Fitting a nanobody to a bacterial plasmid-related protein

A tryptophan on a helix of the target, a bacterial plasmid-related protein, offers a binder both a broad aromatic face and a hydrogen bond donor. The binder considered here is a nanobody, with three variable loops called CDR1, CDR2 and CDR3. All structures and effects on binding below are computed predictions, not laboratory measurements.

Target sequence: MSIITCDTPRCALDESAWRALCETAAAQAMKGCGLSHDYYVERFSSAIDTQLGRLPESQRAQALQIAQKWDYATPAARQEAQDWNAENGYCSHGIELGYCPAGCDSY

Starting nanobody: QLQLVESGGGLVQAGGSMRLSCAASGTSTILFMGWHRQAPGKQRELVAQILKEVTDDDDSVKGRFTISRDNTKNTVYLQMNSLKVEDTAVYYCAANARREDDPYGYRLYWGQGTQVTVSS

The two are predicted to dock like this:
Amino acid sequence: MSIITCDTPRCALDESAWRALCETAAAQAMKGCGLSHDYYVERFSSAIDTQLGRLPESQRAQALQIAQKWDYATPAARQEAQDWNAENGYCSHGIELGYCPAGCDSY
Amino acid sequence: QLQLVESGGGLVQAGGSMRLSCAASGTSTILFMGWHRQAPGKQRELVAQILKEVTDDDDSVKGRFTISRDNTKNTVYLQMNSLKVEDTAVYYCAANARREDDPYGYRLYWGQGTQVTVSS
Repeated sequence: MSIITCDTPRCALDESAWRALCETAAAQAMKGCGLSHDYYVERFSSAIDTQLGRLPESQRAQALQIAQKWDYATPAARQEAQDWNAENGYCSHGIELGYCPAGCDSY
Repeated sequence: QLQLVESGGGLVQAGGSMRLSCAASGTSTILFMGWHRQAPGKQRELVAQILKEVTDDDDSVKGRFTISRDNTKNTVYLQMNSLKVEDTAVYYCAANARREDDPYGYRLYWGQGTQVTVSS
């Protein structure tokens, strides 16, 4: 009897490949972030969002849970942090307005 | 409140090895830790940094320096091998740590630095 089962690649997330992708994305996101955690999280999480969109829907929850080891934050969570920064005198990189080396607008 | 204390610097002959340590005290939430260096007359530059087990190193030290972290002690190490005279600099520990009054952000802190001198 030949059946289609959940032991095919389509049924389960390839966890080792996903972890390797997360590690590569994190390494890329760390470059040039100047130790800005906010900037790292934005770059890493944006790259992960793109890759999540390429996964079957059934795999996305597990993939997202794994990505949290590298501080993945959802778009909503990142927006919440940016709203807080804006209200409290920080730029999108988490640096005081007027002092950001990337030239973010002051006040 | 957060203090970063570097140790392990000193004088070493070219070709030698040295290990720097940086211990963080005063807070329990630290994400990035890493090392920068500043040679006389130059700007401070990244040497290596670590988030969890993911590392990022400057090309000038790739293959010679290894960063590692003991998360249970909030301590980062820099193993420096095959040292060259041009590695002579003050080495600064850096960390992103959460401020208690900042629910969403992590801010950068620096240690006071440790001198590494490589003699020929």

Residues are numbered sequentially along each chain, not by an antibody scheme. Each step makes replacements in the incumbent, the best design so far.

The first step is F32S/G105K, and the predicted hold on the target is looser. CDR1 loses an aromatic ring, while a flexible CDR3 glycine becomes a long, charged lysine. Neither design can be placed reliably on the target, so no contact explains the result. The start remains the incumbent.

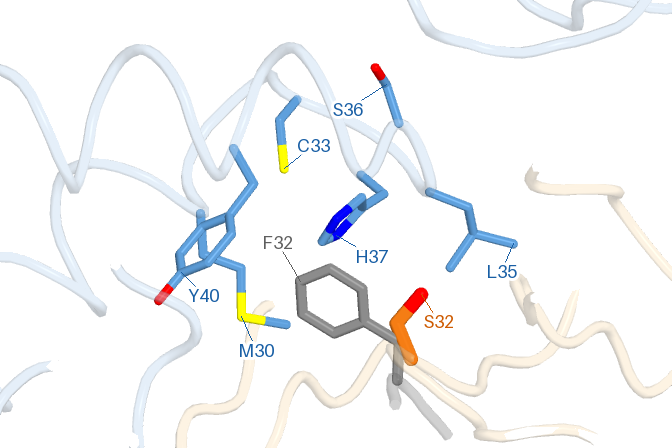
Binder replacement F32S, with the old side chain gray, the new one orange, and target M30, C33, L35, S36, H37 and Y40 blue. Throughout, dashed lines are the polar contacts of just the one model drawn; the text follows the consensus of the predictions, so the two can differ.

Carrying Y104N/L108Q, the modelled complex appears less stable than the incumbent. Two CDR3 side chains suited to burial become polar amides, which may cost hydrophobic contact, although the binding geometry is still uncertain. The pair is dropped.

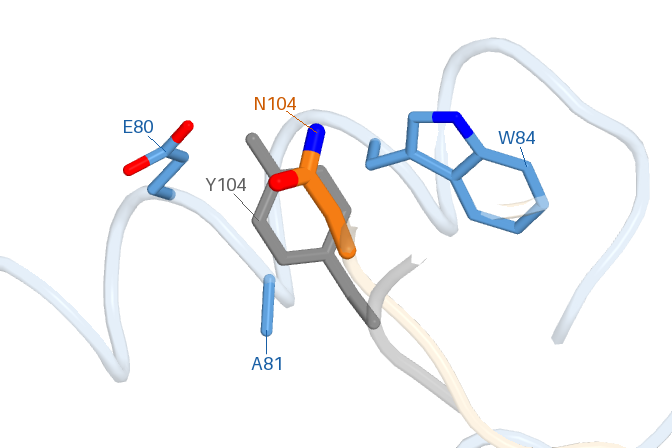
Binder Y104N beside target E80, A81 and W84.

N96F is predicted to render the binder less potent. A bulky ring replaces a small hydrogen-bonding side chain in CDR3, but without a dependable structure the cause stays open. Asparagine is retained.

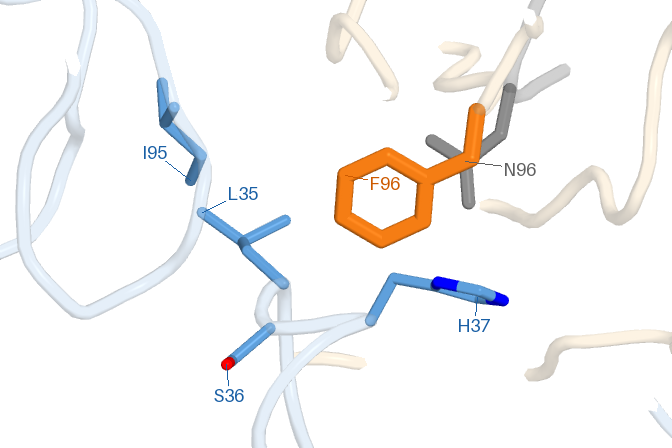
Binder N96F beside target L35, S36, H37 and I95.

With L51V/G105R, the computed hold is looser. The pair shortens a hydrophobic CDR2 side chain and again puts a large cation at binder position 105. The orientation on the target remains unresolved, and neither replacement is kept.

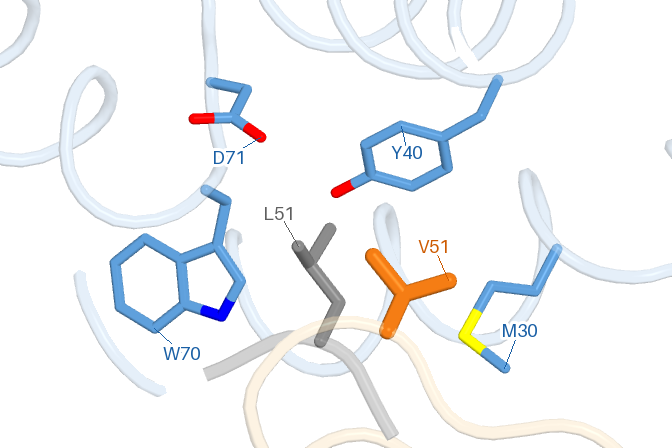
Binder L51V beside target M30, Y40, W70 and D71.

Carrying D102H/Y106K, the modelled complex appears far more stable, and the nanobody now has a well-defined placement. Binder H102 rests against target W84, and binder K106 forms a salt bridge with target D38. A histidine ring plausibly suits the indole better than a carboxylate does, while lysine complements the acid. The two share the credit, and this design becomes the incumbent.

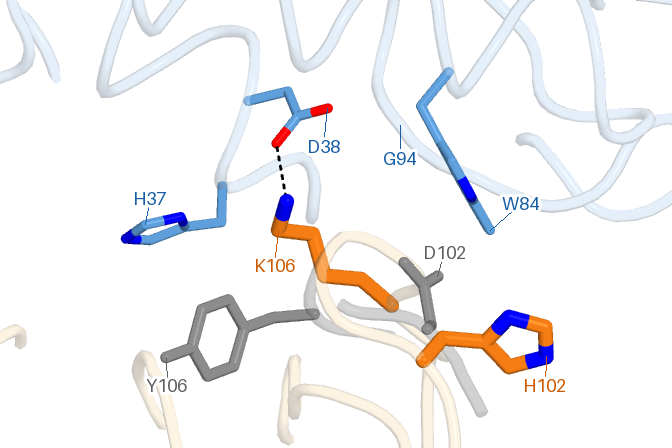
Binder D102H/Y106K beside target H37, D38, W84 and G94.

L31F/L108R is predicted to make the binder far less potent and is rejected. Binder position 31 meets target H37 with either side chain. Binder L108 lies against target L35, I95 and P101, whereas arginine loses I95; binder W110 also parts from target L35. A charge in this nonpolar patch is a likely cost, despite new contacts elsewhere in CDR3, but L31F may contribute.

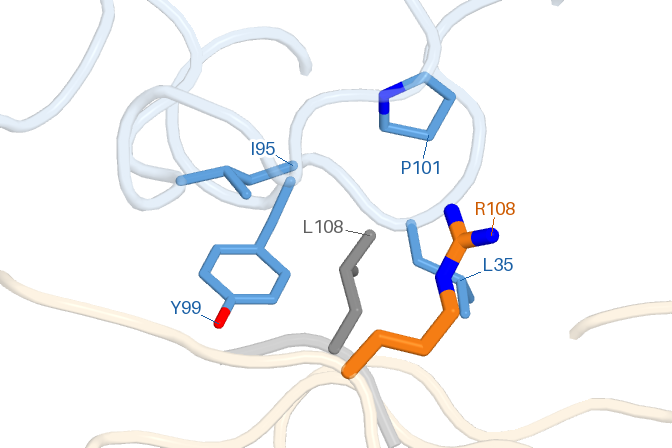
Binder L108R beside target L35, I95, Y99 and P101.

The next step, D56F/N96F, loosens the predicted hold. Binder D56 gives up a salt bridge with target K31, and binder N96 a hydrogen bond to the backbone of target H37. The new rings touch those same residues, with F96 also reaching target I95, which binder L108 no longer contacts. The added packing apparently does not repay these losses, and the incumbent stands.

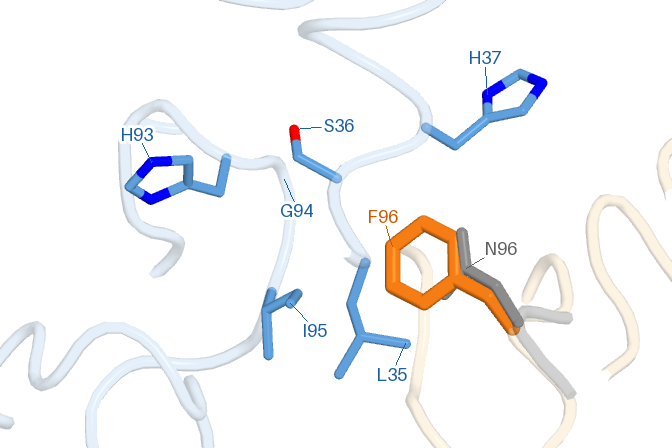
Binder N96F beside target L35, H37, G94 and I95.

With A94S/R99Y, the modelled complex appears about as stable as the incumbent, which stays. Serine only grazes target L35, where alanine sits closely, and tyrosine loses the arginine's hydrogen bond to target Y90 and salt bridge with target E96. The contacts do not explain why this costs so little.

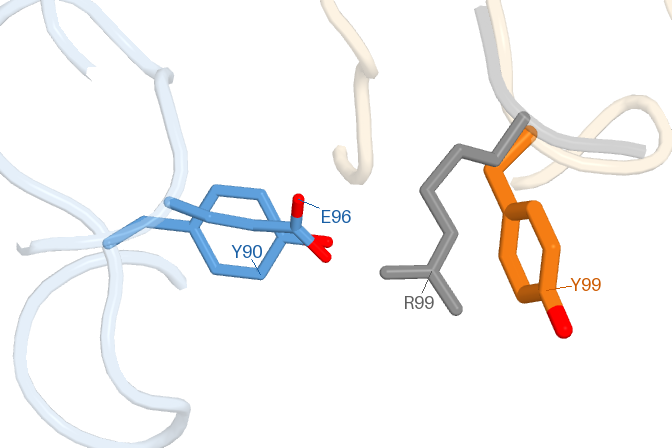
Binder R99Y beside target Y90 and E96.

V54M/G105A renders the binder more potent in the prediction, and both replacements are carried forward. Like valine, binder M54 touches target A26 and W70, but it exchanges target A27 for M30. Binder A105 settles against target W84, which glycine only brushes. Binder L46 and K52 also gain contact with target L35 and W70, respectively. A longer hydrophobic chain and an added methyl may both fill space, though their contributions cannot be separated.

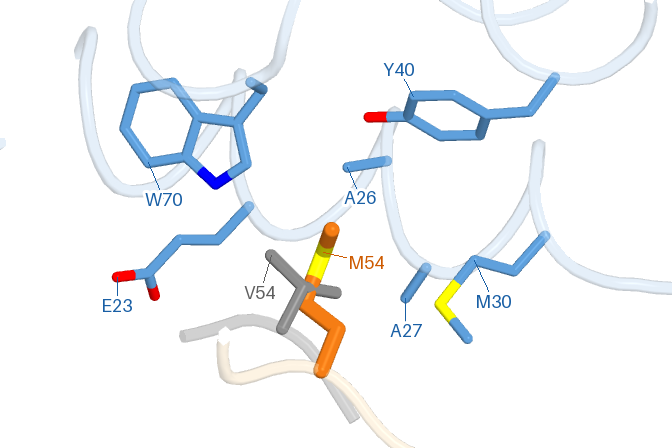
Binder V54M beside target A26, A27, M30, Y40 and W70.

After L31T/A94L, the computed hold is looser, so the pair is discarded. Binder T31 still meets target H37, and binder L94 engages target L35 more fully than alanine does. Around them, binder F32 shifts from target C33 to Y40, and binder K52 loses its packing against target D71. The smaller nonpolar surface of threonine or crowding by leucine could be responsible.

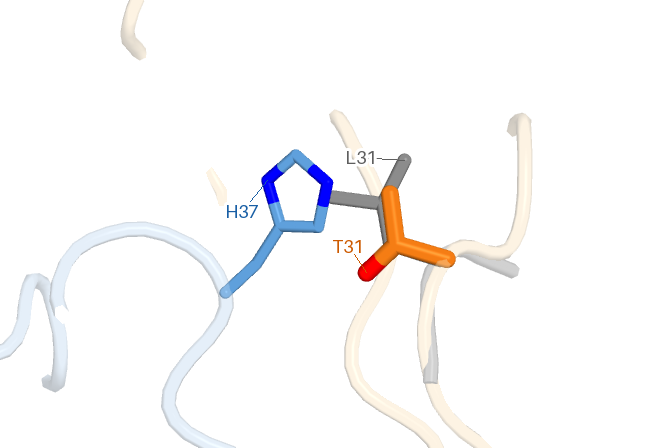
Binder L31T beside target H37.

Carrying T55L, the modelled complex appears less stable, and threonine stays. Either side chain only skims target M30, but binder L46, Q49 and K52 lose packing against target L35, M30 and W70, respectively. This suggests an indirect effect, perhaps through the shape of CDR2.

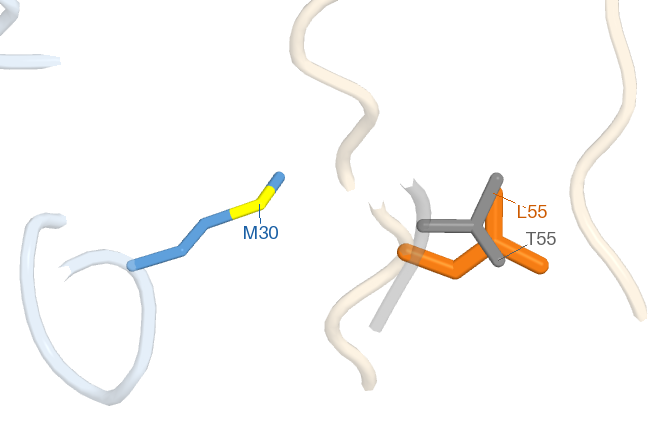
Binder T55L beside target M30.

D56K/Y104R is expected to leave the binder less potent and is not adopted. Binder K56 replaces the salt bridge to target K31 with a contact between like charges. Binder Y104 lies across target E80, A81 and W84; arginine gains a salt bridge with E80 but loses A81. Repulsion, poorer coverage of the helix, or both may outweigh the new ion pair.

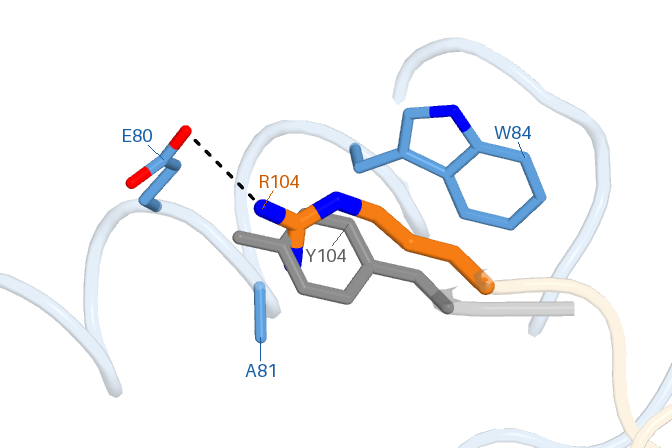
Binder Y104R beside target E80, A81 and W84.

With D56A/N96L, the predicted hold is neither clearly tighter nor looser, and the incumbent is unchanged. The salt bridge to target K31 and the hydrogen bond to the target H37 backbone give way to alanine against target M30 and leucine against H37. New hydrogen bonds from binder Q49 and K106 may compensate. Neither original polar contact seems indispensable, so the earlier losses at these positions may owe more to bulk, charge or the accompanying replacement.

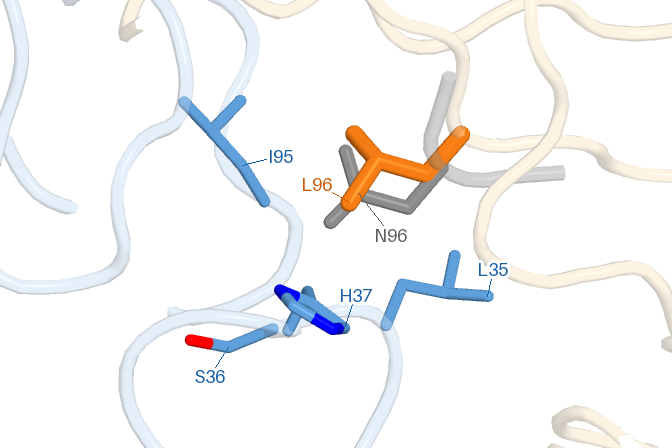
Binder N96L beside target L35, S36, H37 and I95.

Carrying L51V alone, the modelled complex appears less stable. Valine still reaches target M30 and Y40, but binder F32, L46 and K52 lose contact with target M30, L35 and K69, respectively. The shorter, beta-branched side chain probably seats its neighbours less well. Leucine is retained.

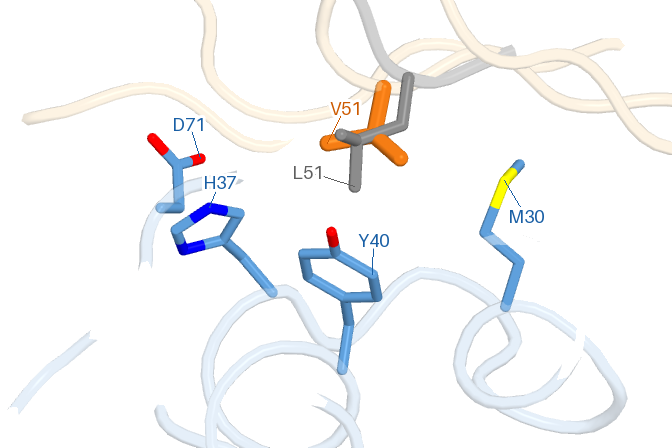
Binder L51V beside target M30, H37, Y40 and D71.

Q49R/H102N leaves predicted potency about the same and is not carried forward. Binder R49 keeps glutamine's hydrogen bond to the backbone of target M30 and adds one to that of G34. Binder N102 stays against target W84 but lacks histidine's hydrogen bond to it. A gain and a loss may cancel, or both may be small.

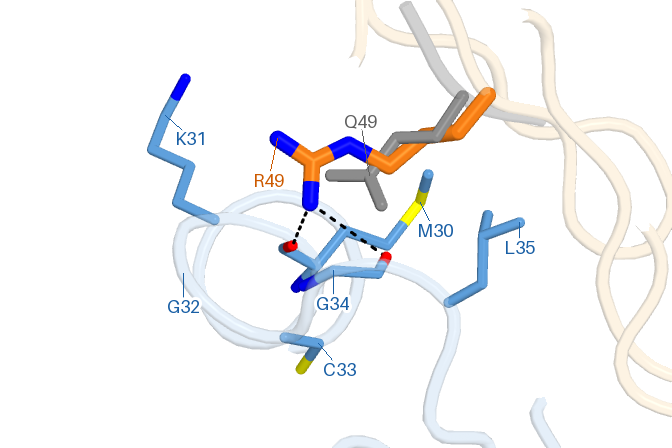
Binder Q49R beside target M30, K31, G32, C33, G34 and L35.

With F32I, the computed hold is tighter, and the replacement is kept. Phenylalanine contacts target M30, C33, L35 and S36, whereas isoleucine contacts L35 and H37. Binder Q49 moves its hydrogen bond from the backbone of target M30 to that of G34, binder K52 gains one to the backbone of target K69, and binder M54 reaches target A27. The more compact side chain may let CDR2 settle more favorably.

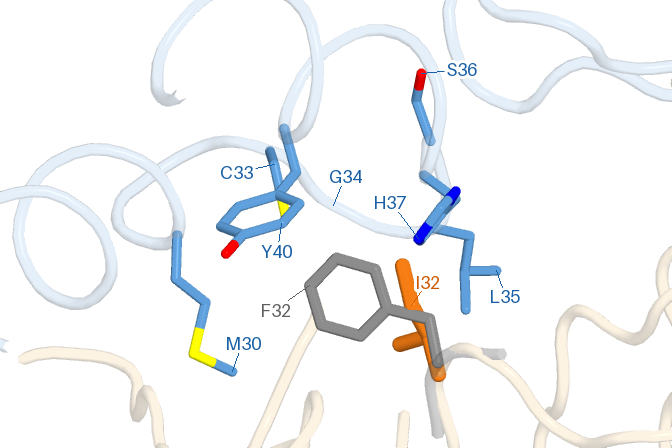
Binder F32I beside target M30, C33, L35, S36 and H37.

The best design overall carries F32I/V54M/D102H/G105A/Y106K. It is predicted to bind far better than the start, through a confidently modelled interface.

Final nanobody: QLQLVESGGGLVQAGGSMRLSCAASGTSTILIMGWHRQAPGKQRELVAQILKEMTDDDDSVKGRFTISRDNTKNTVYLQMNSLKVEDTAVYYCAANARREDHPYAKRLYWGQGTQVTVSS

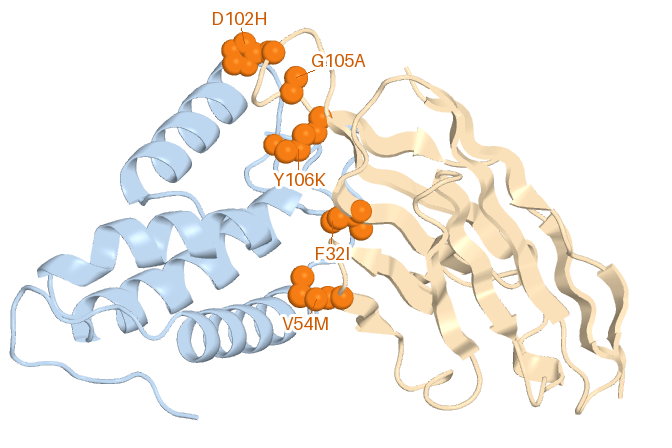
The whole final complex, with the target pale blue, the binder pale orange, and side chains that differ from the start as orange spheres.

For this target, the predictions favor a largely nonpolar surround for its loop residue L35, supplied by binder I32, H36, A94, L108 and W110, with L108 also covering target I95 and P101. Isoleucine is preferred to phenylalanine at binder position 32. Target A26, A27, M30 and Y40 call for hydrophobic side chains with reach, namely binder L51 and, on paired evidence, M54. Target W84 is best served by rings at binder positions 102 and 104 and a small alanine at 105, although asparagine at 102 is tolerated alongside Q49R.

The favored design also sets positive charges opposite the target's acids: binder K106 at D38, binder K52 at D71, and binder R99 and R107 at E96, though R99 appears replaceable. The predictions disfavor the binder replacements L51V, T55L and N96F individually. With less certainty, because each comes in a pair, they also disfavor polar or charged replacements for binder Y104 and L108, long cations at 105, lysine or phenylalanine at 56, and phenylalanine or threonine in place of L31.